A nanobody against a molybdopterin synthase sulfur carrier subunit

A phenylalanine on a strand, just after a pair of glutamines, was the most distinctive residue of this binding site. It belonged to the target, the molybdopterin synthase sulfur carrier subunit from Planctomycetota, and the binder was a nanobody of 123 residues. Every structure and binding effect described here was computed rather than measured.

Target sequence: MIRVEFYGIARARAGVAQVDIEAATLGAAVNLLGQKFPDLASECFQGQQLRSGYLANINGQQFTTDASHQLLDGDNLLILSADAGG

Starting nanobody: QVQLVESGGGLVQAGGSLRLSCTASGRTSSILVMAWFRQAPGKERDRVSAIIVSVGYPWYHDSVKGRFTISRDNAKNTVYLQMNSLKPEDTAVYYCAASSGNEVRYPEDYDYWGQGTQVTVSS

Co-folded model of the target and the binder:
Amino acid sequence: MIRVEFYGIARARAGVAQVDIEAATLGAAVNLLGQKFPDLASECFQGQQLRSGYLANINGQQFTTDASHQLLDGDNLLILSADAGG
Amino acid sequence: QVQLVESGGGLVQAGGSLRLSCTASGRTSSILVMAWFRQAPGKERDRVSAIIVSVGYPWYHDSVKGRFTISRDNAKNTVYLQMNSLKPEDTAVYYCAASSGNEVRYPEDYDYWGQGTQVTVSS
């Protein structure tokens, strides 16, 4: 079970701050999230990838865009904007 | 370039508190993570806490969870480490670090470093 937390535009498009899903890779997570949240998918995802301008972070420790990146039970997956408004 | 300046270190008795500050200046818009590392004599430099600067999401090493709190003041480009319930084993030089890269777990993942501030916890 992966806890997904949404920030910024992704949070607005998902309509919730977080959701729990079962996914073994980032790409699988992106696919499931896109099915659950169509507005999120249209703004933030392209296929099993995040669009340019968005990042995934695992446990506050690693940023990644690699769809094959493994997710483990208990991981926190953060979906956030790449641009902090700077 | 980015410059990091730490402050707030000192001598404190066990059970006491200190608040460290790290102010970033220069081309700070590319920074993704700011972190605190510490290094005691004869030990490796270990990551104590980190924060994703855009959203304020914190991370803590297990040895400091519940005792230390990291936070960011966006208007001041400053990160704080509130250290409560200090123990003698927290004695170390504390370094502020910043990264614009994807990996942020190890010292070599950080592009910018402060000069360090000494924290000494007496028993």
């Amino acid at each position: 079970m992966i806890r997904v937390e949404f920030y910024g535009i992704a949070r607005a498009r998902a309509g919730v701050a977080q959701v729990d899903i079962e996914a073994a890779t980032l790409g699988a997570a992106v696919n499931l999230l896109g099915q659950k949240f169509p507005d999120l998918a249209s703004e933030c995802f392209q296929g099993q990838q995040l669009r340019s301008g968005y990042l995934a972070n695992i446990n506050g420790q690693q940023f990644t865009t690699d769809a094959s990146h493994q997710l483990l039970d208990g991981d926190n997956l953060l979906i956030l904007s790449a641009d902090a408004g700077g | 370039q980015v410059q990091l300046v730490e402050s707030g270190g000192g001598l404190v008795q066990a059970g006491g508190s200190l608040r460290l500050s790290c102010t970033a200046s220069g081309r700070t818009s590319s920074i993704l993570v700011m972190a605190w590392f510490r290094q005691a004599p004869g030990k490796e430099r270990d990551r104590v806490s980190a924060i994703i600067v855009s959203v304020g999401y914190p991370w803590y090493h297990d040895s400091v969870k519940g005792r230390f709190t990291i936070s960011r003041d966006n208007a001041k480009n400053t990160v704080y480490l509130q250290m409560n319930s200090l123990k003698p084993e927290d004695t170390a030089v504390y370094y502020c670090a910043a990264s614009s890269g994807n990996e942020v777990r190890y010292p070599e993942d950080y592009d910018y470093w402060g000069q360090g501030t000494q924290v000494t916890v007496s028993s």

Numbering runs sequentially along each chain and follows no antibody scheme. At the start, the binder's Leu32 and Val33 in CDR1, Ile52 in CDR2 and Asn102 in CDR3 gathered around that phenylalanine, the target's Phe63. Each step introduced one or two substitutions into the best design so far.

The first step changed the binder's serine 29 to histidine, in CDR1, where the serine had no lasting contact with the target. Predicted binding held about steady. The histidine reached the target's Gly85 and Gly86, but this glycine tail probably offered little to grip, and the serine stayed.

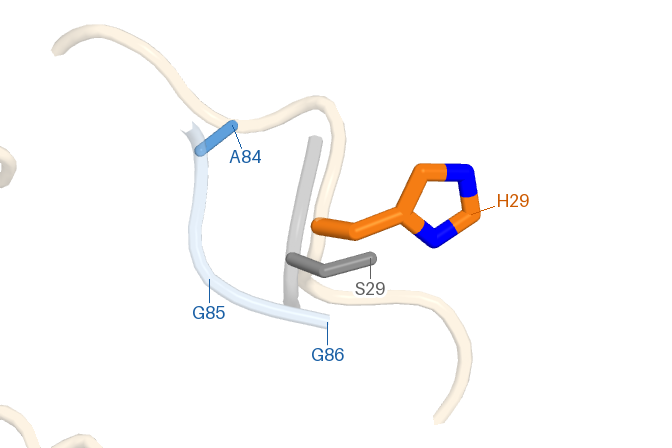
Serine 29 to histidine near the target's Ala84, Gly85 and Gly86, with the old side chain gray, the new one orange and target residues blue. Dashes in these pictures mark polar contacts in a single prediction; a bond that most other predictions lack is treated as absent in the text.

Next came valine 55 to isoleucine, in CDR2, where the valine rested against the target's Tyr7. The substitution made predicted binding stronger. Isoleucine kept that contact and also reached the target's Leu80, so its extra carbon probably filled out a hydrophobic patch. It was carried forward.

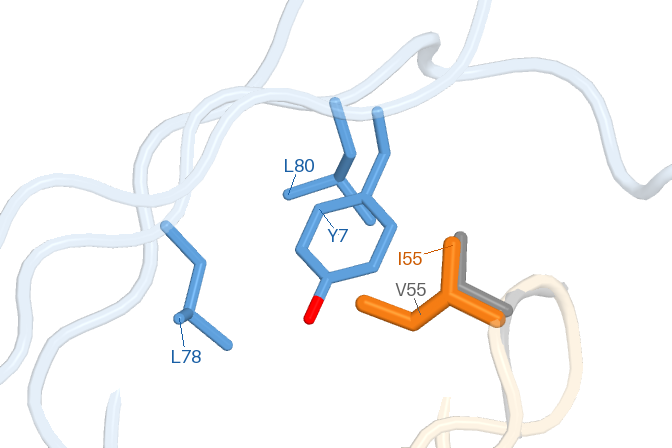
Valine 55 to isoleucine beside the target's Tyr7, Leu78 and Leu80.

Isoleucine 55 to threonine then altered that same bridge between the target's Tyr7 and Leu80. On a quick computational pass, it seemed to hurt predicted binding. Threonine touched only Tyr7, and was likely too short and polar for the patch. Isoleucine stayed.

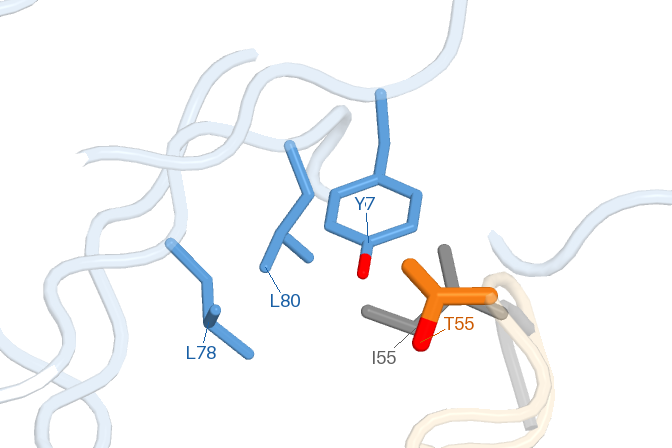
Isoleucine 55 to threonine beside the target's Tyr7, Leu78 and Leu80.

The fourth step paired tryptophan 59 to leucine, in CDR2, with asparagine 102 to glycine, in CDR3. The tryptophan had lain against the target's Gln61, while the asparagine touched Phe63 and shared a backbone hydrogen bond with it. In simulations of the complex, this variant was predicted to bind more favorably than the best design so far.

The new leucine met the target's Gly60, and the glycine kept only the backbone bond. The binder's Ile52 lost touch with the target's Asn57, but its framework Arg47 gained a hydrogen bond to the target's Gln61, and its Val104 paired with that residue's backbone. Smaller side chains may have let the binder settle against the strand. Both substitutions were kept, and neither could be credited alone.

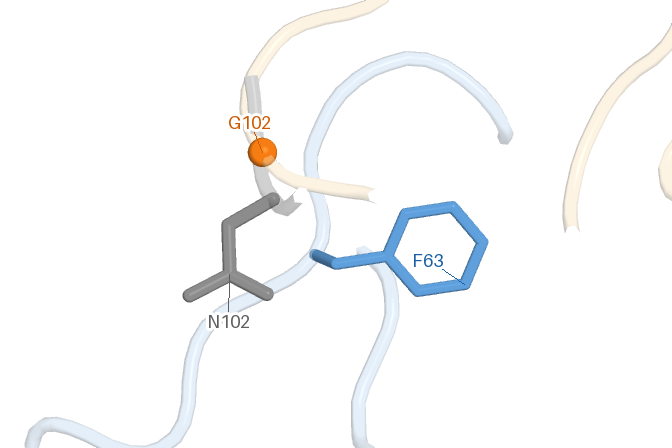
Asparagine 102 to glycine beside the target's Phe63.

Glycine 101 to threonine and glutamate 103 to tryptophan came together in CDR3. The glycine had grazed the target's Phe63, and the glutamate had leaned on its Gln62. Carrying both, the binder formed a predicted interaction far weaker than that of the best design so far. No reliable arrangement of the complex emerged. Added bulk may have crowded the loop, though either substitution could have been responsible, and both were dropped.

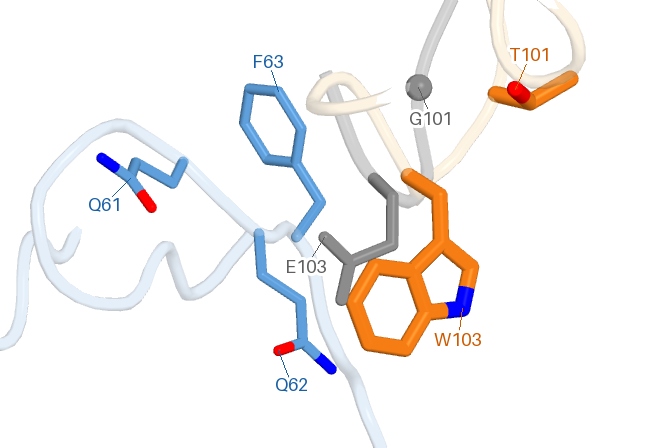
Glycine 101 to threonine and glutamate 103 to tryptophan near the target's Gln61, Gln62 and Phe63.

When leucine 32 to arginine replaced a CDR1 side chain that by now lay against the target's Leu55 and Phe63, predicted binding declined sharply. The nanobody docked differently, with the arginine forming a salt bridge to the target's Glu5 and both touching and hydrogen bonding to its Tyr7. A charge probably suited the original hydrophobic spot poorly, and the leucine was retained.

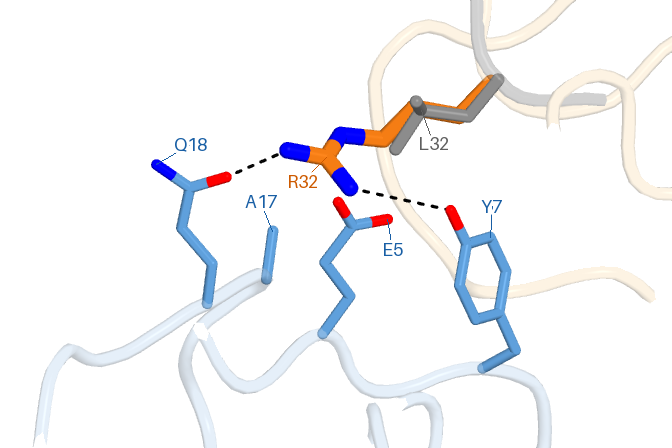
Leucine 32 to arginine near the target's Glu5, Tyr7, Ala17 and Gln18, with the old binder laid onto the new pose.

The seventh step was tyrosine 57 to arginine, in CDR2. The tyrosine covered the target's Gly60 and Leu78 and hydrogen bonded to its Asn76. The substitution made predicted binding far weaker. Arginine kept Leu78 and made a salt bridge with the target's Glu5, but gave up the other contacts. Elsewhere, the binder's Val104 met Phe63 and its Ile55 lost Leu80. The charge pair apparently could not replace the ring's fit, so tyrosine stayed.

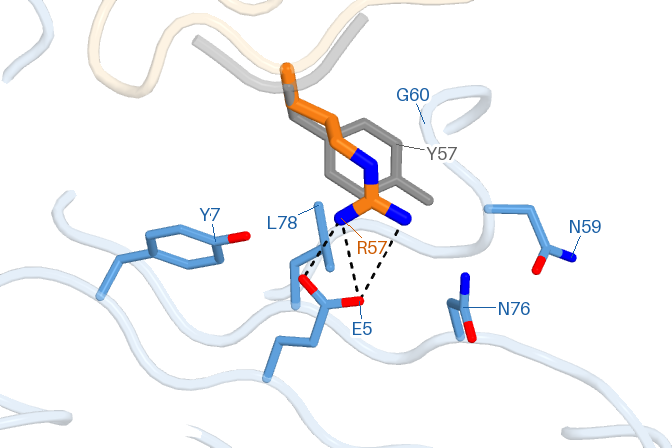
Tyrosine 57 to arginine among the target's Glu5, Tyr7, Asn59, Gly60, Asn76 and Leu78.

Tyrosine 57 to isoleucine exchanged the same ring, over the target's Gly60 and Leu78, for a branched aliphatic group. The computed result suggested severe harm to binding. The binder could not be placed with confidence, which implied that hydrophobicity alone was insufficient here. The variant was set aside.

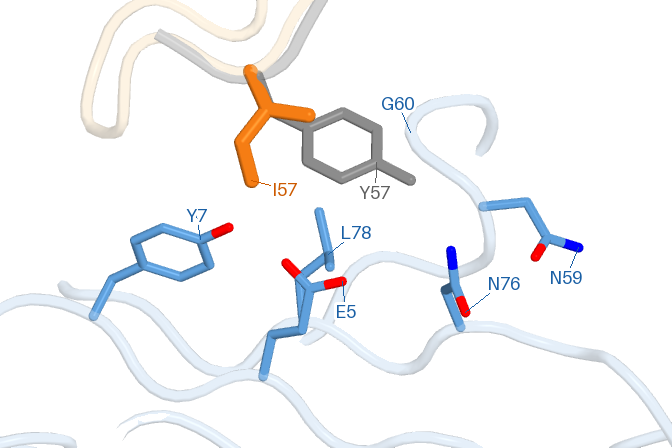
Tyrosine 57 to isoleucine near the target's Gly60, Asn76 and Leu78, with the variant laid onto the earlier design's pose.

Isoleucine 55 to leucine rearranged the side chain touching the target's Tyr7 and Leu80. In simulation, the variant was predicted to bind less favorably than the best design so far. Leucine reached both partners, while the binder's Tyr57 lost its hydrogen bond to the target's Asn76. The contacts did not fully explain the decline, though the position of the branch may have mattered. Isoleucine was retained.

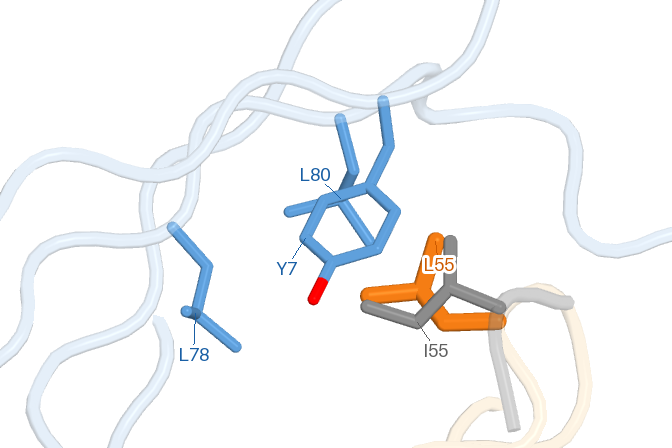
Isoleucine 55 to leucine beside the target's Tyr7, Leu78 and Leu80.

With isoleucine 55 to tryptophan at that same contact with the target's Tyr7 and Leu80, the binder formed a much weaker predicted interaction. No dependable pose was found. The indole was probably too large for the space, and it was discarded.

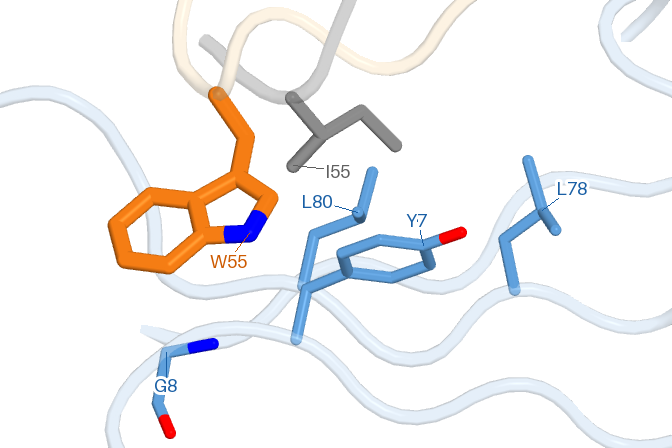
Isoleucine 55 to tryptophan near the target's Tyr7, Gly8, Leu78 and Leu80.

When glycine 101 to methionine was introduced where the binder only brushed the target's Phe63, predicted binding fell steeply. Methionine found no consistent partner, and the binder's Glu103 came away from the target's Gln62. As in the earlier threonine variant, the loop may have missed glycine's small size or backbone freedom. Glycine stayed.

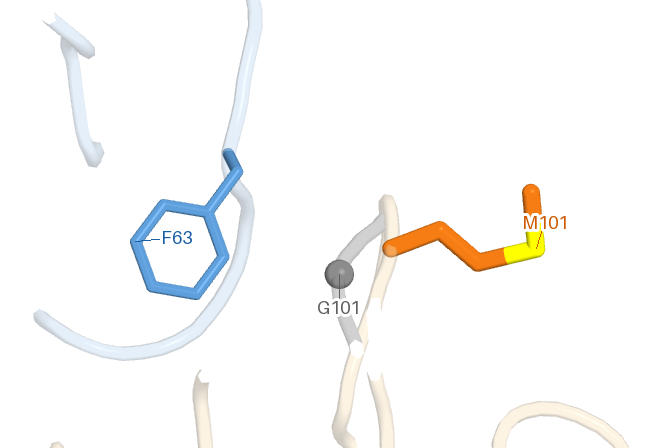
Glycine 101 to methionine beside the target's Phe63.

Tyrosine 57 to proline removed the side chain that met the target's Gly60, Asn76 and Leu78. It made modelled binding far weaker and left the pose uncertain. Proline lacks the aromatic face and may also have distorted CDR2, and it was not kept.

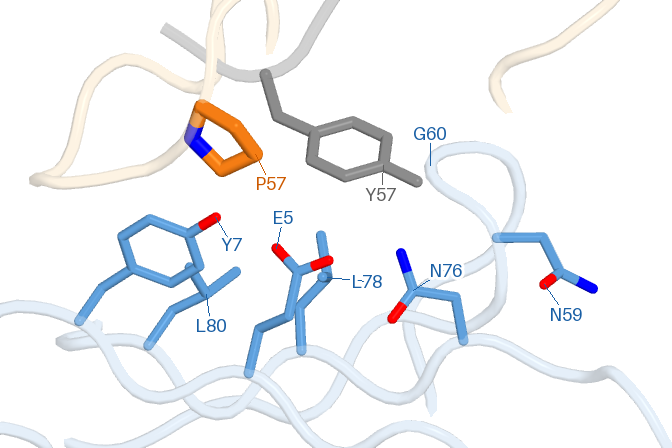
Tyrosine 57 to proline near the target's Gly60, Asn76, Leu78 and Leu80.

The thirteenth step combined leucine 59 to isoleucine with glycine 102 to lysine. The leucine had touched the target's Gly60, and the glycine had bonded to the backbone of its Phe63. By prediction, the pair seemed to hurt binding badly. Both contacts survived, and lysine even leaned on Phe63, so the contacts offered no explanation. A charge beside the ring or altered branching at position 59 could have been costly. Neither was carried forward.

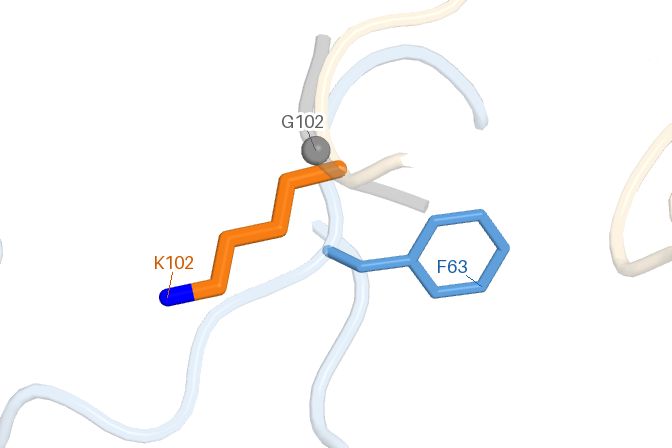
Glycine 102 to lysine beside the target's Phe63.

Tyrosine 57 to glutamate put an acid in place of the ring covering the target's Gly60 and Leu78. The simulated variant was expected to bind far less favorably than the best design so far and had no trustworthy pose. Besides the loss of the ring, repulsion from the target's Glu5 may have contributed. Tyrosine stayed.

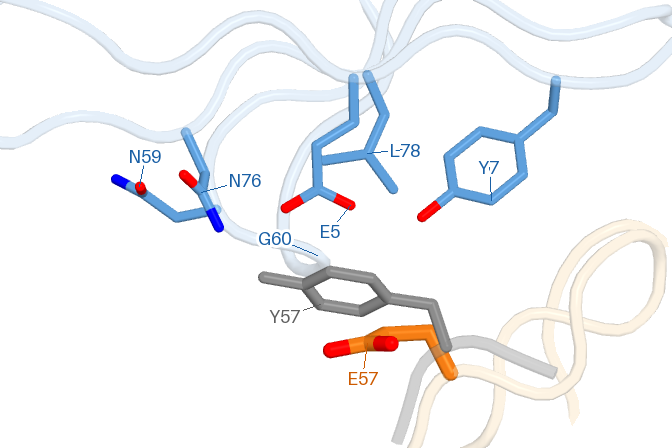
Tyrosine 57 to glutamate near the target's Glu5, Gly60, Asn76 and Leu78.

Tyrosine 57 to histidine offered a smaller ring to the target's Gly60, Asn76 and Leu78. Carrying it, the binder formed a far weaker predicted interaction. Histidine held only Leu78, suggesting that the position needed a broader, less polar ring. Tyrosine was again retained.

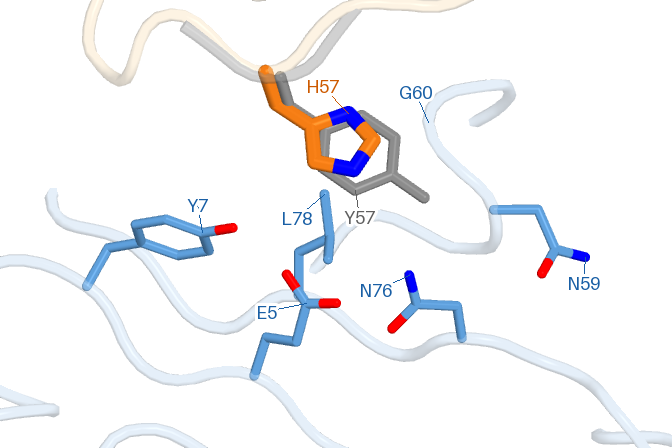
Tyrosine 57 to histidine near the target's Gly60, Asn76 and Leu78.

When serine 54 to threonine was introduced in CDR2, where the serine skimmed the target's Leu80, predicted binding stayed about level. Threonine rested on the target's Ala84, a peripheral contact that probably added little. The serine remained.

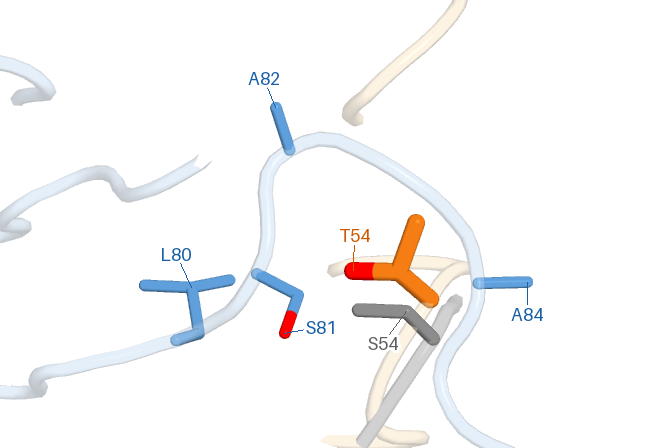
Serine 54 to threonine near the target's Leu80, Ser81, Ala82 and Ala84.

Glutamate 103 to serine shortened the CDR3 side chain lying against the target's Gln62. It made predicted binding stronger. Serine only lightly touched the target's Gln61 and Gln62, and the binder's Tyr57 lost its hydrogen bond to Asn76, so the contacts did not account for the gain. Removing a charge that was costly to bury was one possibility. The serine was kept.

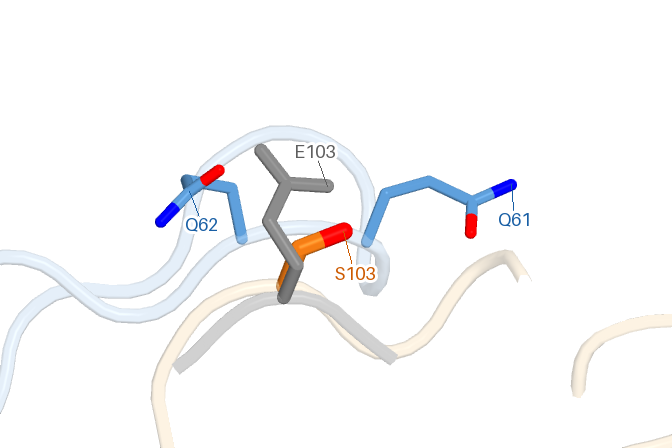
Glutamate 103 to serine beside the target's Gln61 and Gln62.

That variant was the best overall, carrying Ile55, Leu59, Gly102 and Ser103. It was predicted to bind far better than the starting nanobody, with a confidently modelled interface.

Final nanobody: QVQLVESGGGLVQAGGSLRLSCTASGRTSSILVMAWFRQAPGKERDRVSAIIVSIGYPLYHDSVKGRFTISRDNAKNTVYLQMNSLKPEDTAVYYCAASSGGSVRYPEDYDYWGQGTQVTVSS

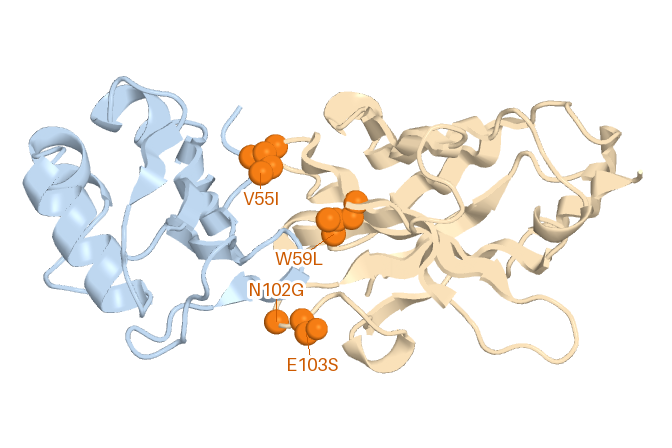
The final complex, with the target pale blue, the binder pale orange and the side chains that differ from the start as orange spheres.

The predictions favored a binder that surrounds the target's Phe63 with hydrophobic side chains, here Leu32, Val33 and Ile52. They favored backbone pairing from the binder's Gly102 and Val104 to the target's Phe63 and Gln61, with the binder's Arg47 and Arg105 also engaging Gln61. In CDR3, small residues did best: glycine at 101, serine at 103, and glycine at 102, which was tested only alongside leucine at 59.

In CDR2, the predictions favored isoleucine at 55 to span the target's Tyr7 and Leu80, and tyrosine at 57 to cover its Gly60 and Leu78. The tyrosine's ring appeared to matter more than its hydrogen bond, which the best design lacked. They disfavored a charge at binder position 32, polar or oversized residues at 55, bulk at 101 and every replacement tried at 57. Salt bridges to the target's Glu5 did not make up for lost packing.